Reading an antibody interface on thioredoxin

The target is a thioredoxin from Haloplanus, a member of a family of small redox proteins.

Target sequence: MTVRLLDFYADWCGPCDAQEPILEELLADYEGVELTKIDVDQDQDTANEYQVQSLPTVVVENDDGIVDRFVGVTQRPDIEDALQRAGV

The starting antibody pairs a heavy and a light variable domain: VH: QVQLVESGGGVVQPGRSLRLSCAASGFTFRLYVMHWVRQAPGKGLEWVALITAFGNRKYYSDSVKGRFTISRDNSKNTLYLQLKSLRPDDTAVYYCVGLNLLEGGGLQNHWGQGTLVTVSS VL: DIQMTQSPSSLSASIGDRVTITCRASRHVDIFLNWYQHKPGRAPKLLIYEASNLEAGVPSRFSGSGSGTDFTFTISSLQPEDFATYYCQQLFSNPVAFGGGTKVDIK

Folding the sequences together gives this model.
Amino acid sequence: MTVRLLDFYADWCGPCDAQEPILEELLADYEGVELTKIDVDQDQDTANEYQVQSLPTVVVENDDGIVDRFVGVTQRPDIEDALQRAGV
Amino acid sequence: QVQLVESGGGVVQPGRSLRLSCAASGFTFRLYVMHWVRQAPGKGLEWVALITAFGNRKYYSDSVKGRFTISRDNSKNTLYLQLKSLRPDDTAVYYCVGLNLLEGGGLQNHWGQGTLVTVSS
Amino acid sequence: DIQMTQSPSSLSASIGDRVTITCRASRHVDIFLNWYQHKPGRAPKLLIYEASNLEAGVPSRFSGSGSGTDFTFTISSLQPEDFATYYCQQLFSNPVAFGGGTKVDIK
Repeated sequence: MTVRLLDFYADWCGPCDAQEPILEELLADYEGVELTKIDVDQDQDTANEYQVQSLPTVVVENDDGIVDRFVGVTQRPDIEDALQRAGV
Repeated sequence: QVQLVESGGGVVQPGRSLRLSCAASGFTFRLYVMHWVRQAPGKGLEWVALITAFGNRKYYSDSVKGRFTISRDNSKNTLYLQLKSLRPDDTAVYYCVGLNLLEGGGLQNHWGQGTLVTVSS
Repeated sequence: DIQMTQSPSSLSASIGDRVTITCRASRHVDIFLNWYQHKPGRAPKLLIYEASNLEAGVPSRFSGSGSGTDFTFTISSLQPEDFATYYCQQLFSNPVAFGGGTKVDIK
């Protein structure tokens, strides 16, 4: 079961700057979680596929699909709960 | 107690350089986007620069771009601003500002007391 | 870059008055707008974050509303300690930006 964390951002996005360290510190404690950063200005197809309309957006998914979606700067406990549900 | 303490201000001649420092304590400095904001005498607040938590992105106002450099040392909980090619209109109180979101969605916002830079001949 | 237009630039008011200040962004900033109080010789103080949320320890006479491009800050009943300059700031898009400020003076 591959667990992925998708971080949708843009260079102009001020709140995305706050989200980045939360994700990096969290994932230093987890093996087997794949972090994918998606610049919505350079990869609009992926942003559309995941229906991302606001930034930042964090998606937790596994081989069965999307487990949870977070819009806005999201703190570690909420992301950890989603990772556990995804099979971490 | 959260503290941001700026230092390094002073009186300098036009064309000279200064380095401002901001010592941080009482919060997890490495998780904060850090800013410099200044206020010239009789003027409003002007954003000067920001640096992301890991220092991988830096942004500058047009008024200082190419002359000022923001940096940070997360191991020392210190933010820096290098001011080069100073002009009289750079005269201002310079504030160190930390911005982050609190757990539960609140925005945490910390300001230092400011350090005065005076550029005059 | 996003321009923040704040109005009025100054106002005179009496204790007990309702004071309303507006801030307009040149482009959409969602709810990522803060309001600050600034008194001479002191650091700016955050009053309202994310357009409408009252910072801890700030009196309930202060409030904010709005989203997108149009934002309003209100003091419901002006107190003597409220004579200050007030600033909005957008944090949605880099570079971040302040409004021009509103000086609230005693009438």

The target's site spans loop residues D11 to C13, a helical stretch from G14 to E25, and neighbours including L55, V73, Q75 and P77. Numbering runs sequentially along each chain. All structures and binding effects here are computed estimates that await experimental testing. Each design is compared with the template, the best design so far.

Can swapping heavy R to N at position 57 out-bind the starting template? No, it is predicted to fall short. This CDR-H2 swap trades a long, positive side chain for a short, neutral one. Neither design docks convincingly, so contacts cannot explain the drop.

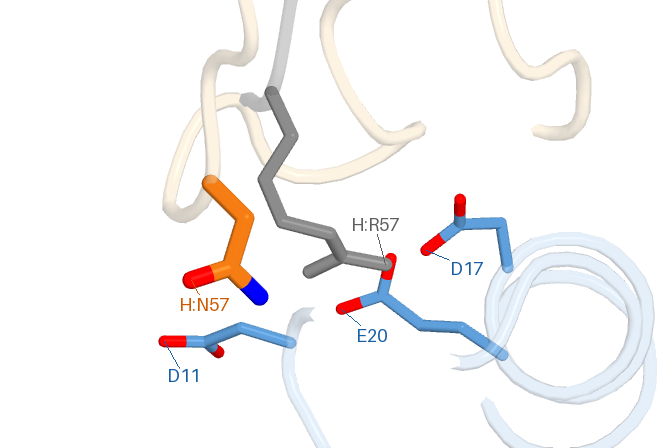
Heavy R to N at position 57 near target D11, D17 and E20, with the old side chain gray, the new one orange and target residues blue. Dashes in these pictures mark polar contacts in a single prediction; the description keeps to bonds found in a majority of the models.

Would heavy G to V at position 105, with light S to F at position 93, bind weaker or stronger? Stronger, the model suggests. A defined pose emerges, with light F93 in CDR-L3 resting against target W12, while heavy V105 in CDR-H3 makes no lasting contact. Aromatic packing plausibly helps, though either swap could be responsible. Both enter the template.

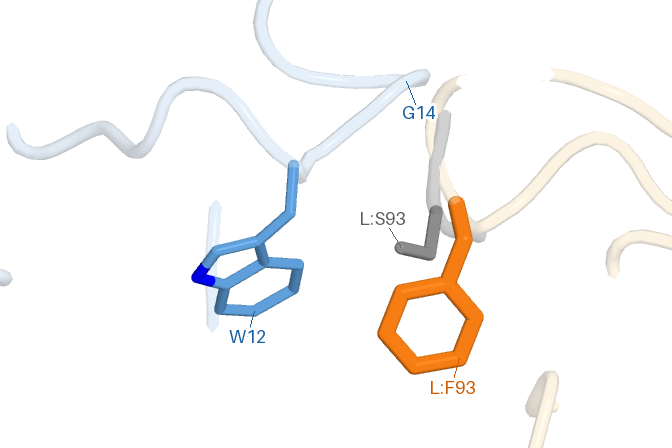
Light S to F at position 93, with target W12 and G14.

How do light N to D at position 94 and light V to W at position 96 affect complex formation? It is predicted to be strongly favoured. In CDR-L3, D94 keeps the packing and backbone hydrogen bond with target W12, but loses hydrogen bonds to target D11 and D17 and brings a negative charge near D17. Light W96, like the valine, has no stable target contact.

Those changes hardly explain the gain. Elsewhere, heavy N56 loses its hydrogen bond to target E20, but heavy L99, E103 and L107 now meet target A18, P77 and P15, respectively, so CDR-H3 may sit better. Both swaps carry forward.

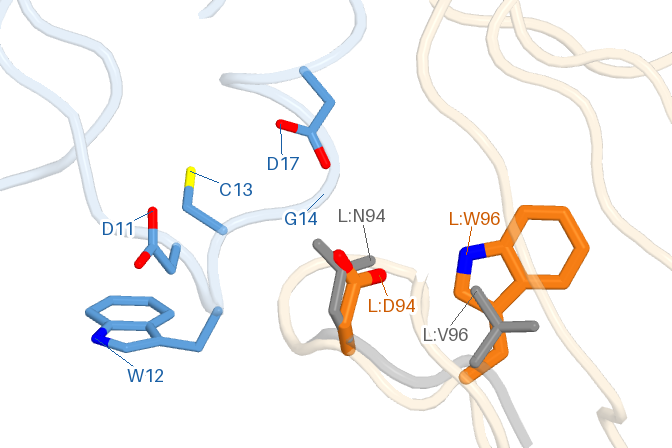
Light N to D at position 94 and V to W at position 96, with target D11, W12, C13, G14 and D17.

Does heavy L to H at position 102, with heavy G to E at position 106, outperform the template? No, it underperforms badly in prediction. In the template's CDR-H3, L102 hydrogen-bonds through the backbone to target Q75, which G106 just grazes. The new design has no reliable pose. Losing glycine's flexibility or adding charge beside an acidic target might be responsible, as might the histidine.

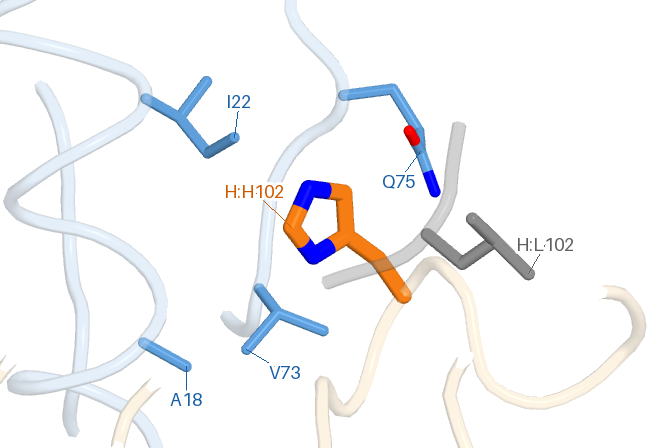
Heavy L to H at position 102, overlaid on the earlier pose, with target A18, I22, V73 and Q75.

Imagine swapping light E to F at position 50 and light F to Y at position 92: how would affinity compare? Predicted affinity is much lower. Position 50 in CDR-L2 loses its faint touch on target V73. In CDR-L3, Y92 keeps its contacts with target W12 and G14 but leaves P15, perhaps because its hydroxyl suits this nonpolar patch poorly. Heavy N56 regains target E20, while CDR-H3 loses contacts with target A18, I22 and Q75.

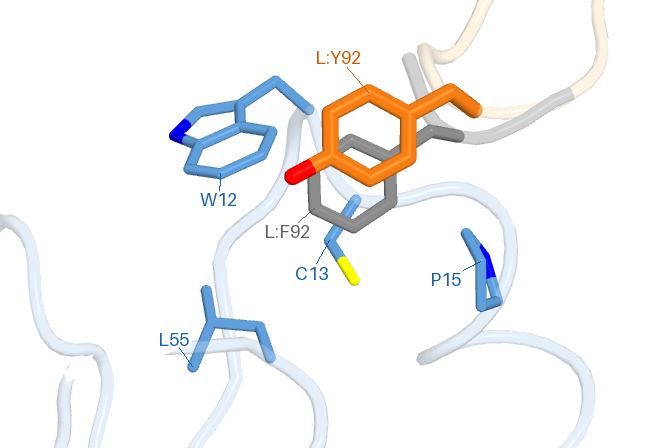
Light F to Y at position 92, with target W12, C13, P15 and L55.

Can heavy N to T at position 109 out-bind the template? Yes, it is predicted to. Neither residue holds a contact with the target, so the effect is presumably indirect, perhaps through the shape of CDR-H3. Heavy T109 joins the template.

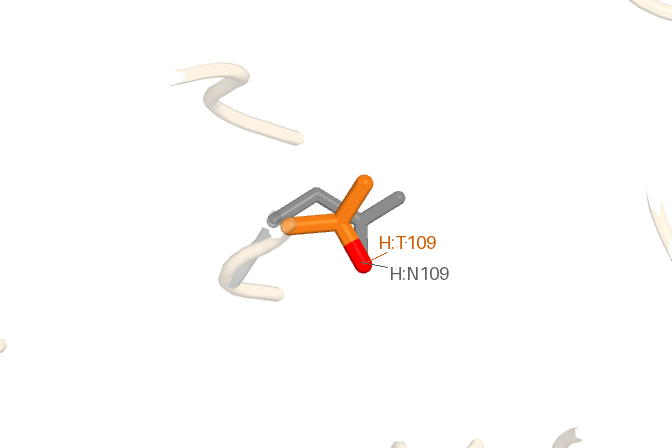
Heavy N to T at position 109, with no target residue close enough to draw.

Would heavy L to M at position 107, with light D to L at position 94, bind weaker or stronger? Much weaker, by prediction. In the template, heavy L107 lies against target P15, and light D94 against target W12. Although leucine removes the like charge near target D17, no dependable pose remains. A flexible methionine or a greasy residue beside that acid could each be at fault.

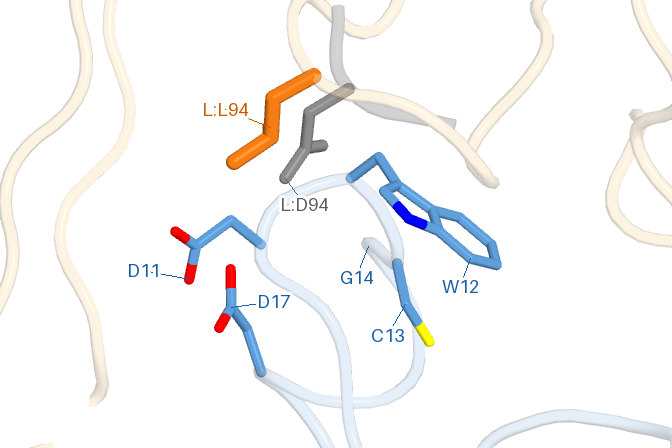
Light D to L at position 94, with target D11, W12, C13, G14 and D17.

What do light F to K at position 92 and light D to H at position 94 do to complex formation? It is predicted to be heavily disfavoured. H94 adds packing on target G14 and a hydrogen bond to D17. K92 keeps the backbone bond to target G14 but loses the ring's packing on W12 and P15. The heavy chain gains polar contacts with target E20 while leaving A18 and P21. New polar bonds apparently cannot replace the lost nonpolar fit.

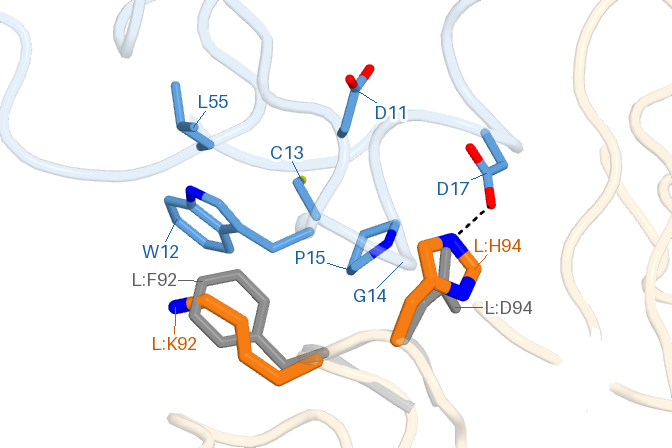
Light D to H at position 94 and F to K at position 92, with target D11, W12, C13, G14, P15, D17 and L55.

Does heavy L to I at position 31, with light F to L at position 92, outperform the template? No, its modelled binding is far poorer. Heavy L31 in CDR-H1 had covered target P21 and E25, and light F92 had covered target W12 and P15. Both replacements are hydrophobic, yet the pose becomes uncertain, suggesting that shape matters at one or both positions.

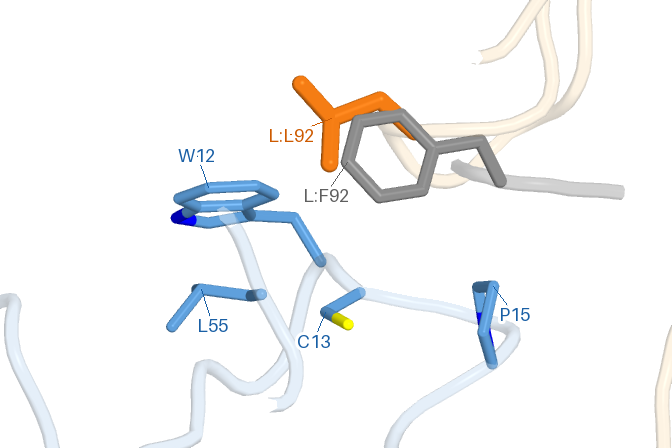
Light F to L at position 92, with target W12, C13, P15 and L55.

Suppose a design differs only by heavy F to L at position 54 and light F to I at position 93: how would affinity compare? Predicted affinity is roughly unchanged. Heavy position 54 in CDR-H2 gives up its packing on target E20, P21 and E24, while light I93 still meets target W12. Neither ring seems essential, unless the effects cancel. The template stays.

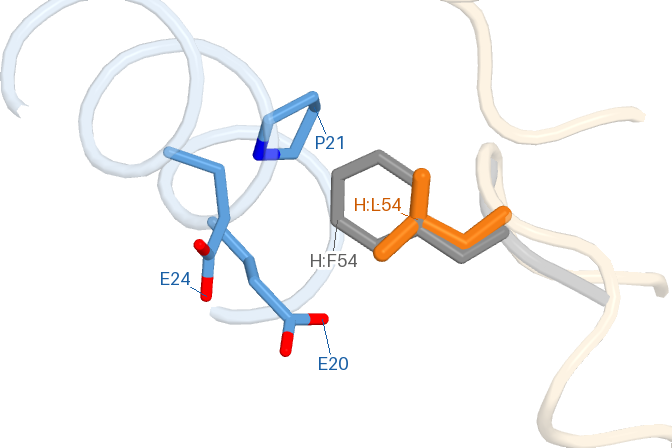
Heavy F to L at position 54, with target E20, P21 and E24.

Can heavy R to K at position 30, with heavy L to T at position 99, out-bind the template? No, it falls short in the model. The CDR-H1 salt bridge to target E25 fades to a glancing touch, and the smaller T99 loses target A18. Heavy R57 gains a salt bridge to target D11, which apparently does not compensate.

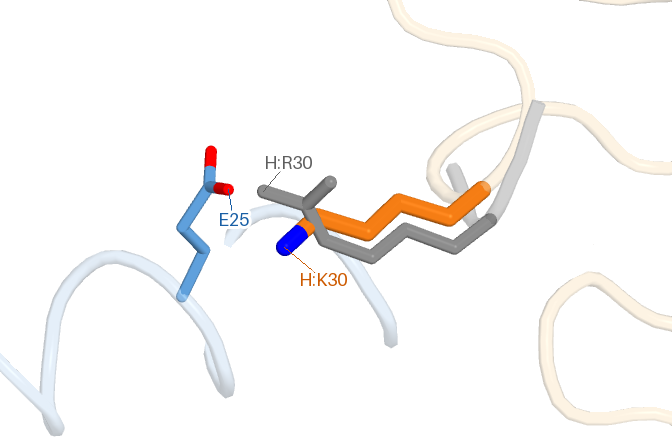
Heavy R to K at position 30, with target E25.

Would heavy R to F at position 57, with heavy L to Y at position 99, bind weaker or stronger? Far weaker, most likely, as the model finds no settled pose. Phenylalanine cannot reproduce the arginine's salt bridge to target D17, and its hydrogen bond to the D11 backbone is also at stake. Tyrosine may be too bulky where leucine met target A18.

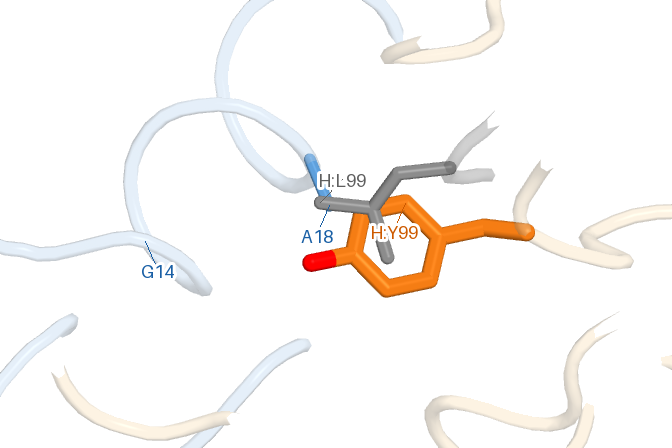
Heavy L to Y at position 99, with target G14 and A18.

How does complex formation respond to heavy L to G at position 31 and heavy L to K at position 99? It is predicted to be sharply disfavoured, with no trustworthy pose. Glycine removes the side chain that covered target P21 and E25, and lysine puts a charge where leucine met nonpolar target A18. Either could be costly.

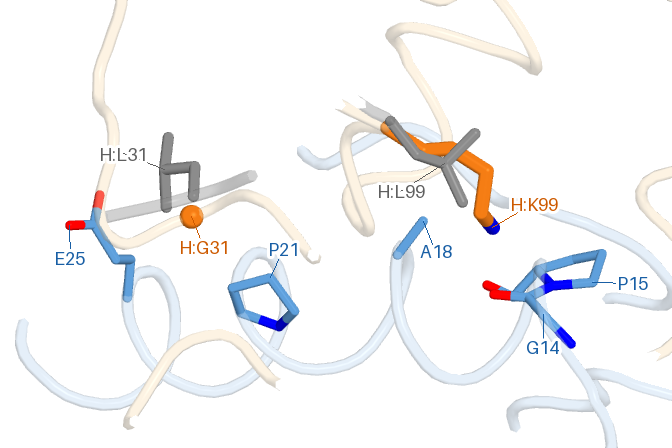
Heavy L to K at position 99 and L to G at position 31, overlaid on the earlier pose, with target G14, P15, A18, P21 and E25.

Does light F to V at position 92 outperform the template? No, it is predicted to underperform severely. This swap alone leaves the docking unresolved. Valine is probably too small to span target W12 and P15, and the results with tyrosine, lysine and leucine also fit a need for a broad, nonpolar ring.

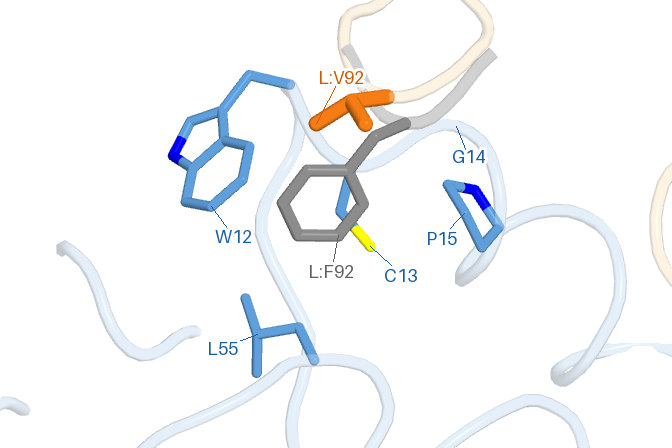
Light F to V at position 92, with target W12, C13, G14, P15 and L55.

Imagine heavy R to L at position 30 with light F to M at position 32: how would affinity compare? Computed affinity is much lower, and no clear pose survives. Leucine cannot form the salt bridge to target E25, and methionine lacks the flat CDR-L1 ring that lay against target P15 and V73. Their separate shares are unknown.

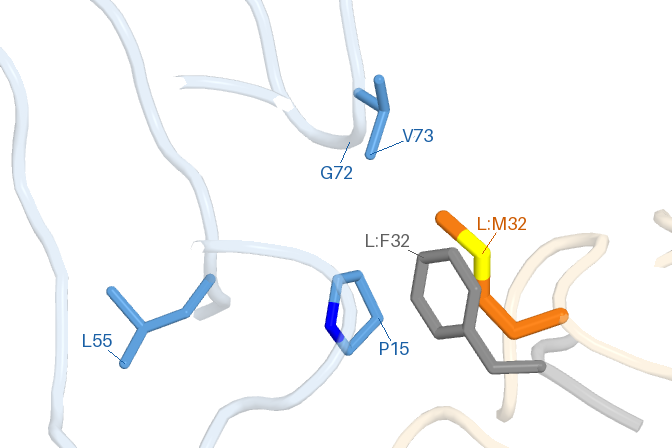
Light F to M at position 32, with target P15, L55, G72 and V73.

The best design carries heavy V105 and T109 with light F93, D94 and W96. It has a confidently modelled interface and is predicted to bind far better than the start: VH: QVQLVESGGGVVQPGRSLRLSCAASGFTFRLYVMHWVRQAPGKGLEWVALITAFGNRKYYSDSVKGRFTISRDNSKNTLYLQLKSLRPDDTAVYYCVGLNLLEGVGLQTHWGQGTLVTVSS VL: DIQMTQSPSSLSASIGDRVTITCRASRHVDIFLNWYQHKPGRAPKLLIYEASNLEAGVPSRFSGSGSGTDFTFTISSLQPEDFATYYCQQLFFDPWAFGGGTKVDIK

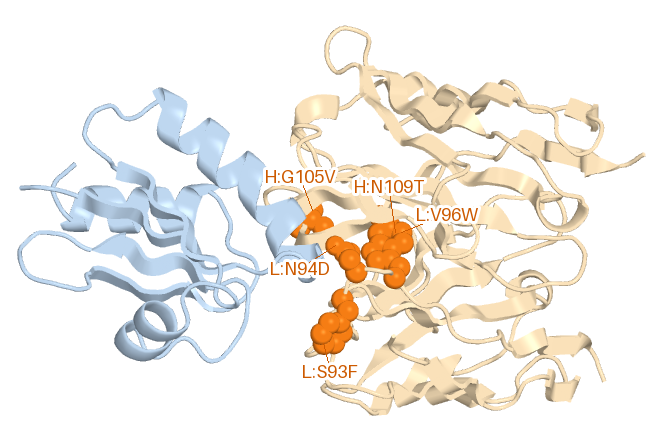
The final complex, with the target pale blue, the binder pale orange and side chains that differ from the start as orange spheres.

The predictions favour nonpolar cover over target W12 and P15, most clearly from phenylalanine at light 92, supported by light F32 and a hydrophobic residue at light 93. Along the target's helix they favour leucines at heavy 31, 99 and 107, and arginines at heavy 30 and 57 facing target E25 and D17, though most of this evidence comes from paired swaps. Backbone hydrogen bonds to target W12, G14 and Q75 complete the fit, and heavy T109 and the light D94 and W96 pair are worth keeping. Avoid shrinking light 92, placing polar groups on the nonpolar patches, or removing those arginines.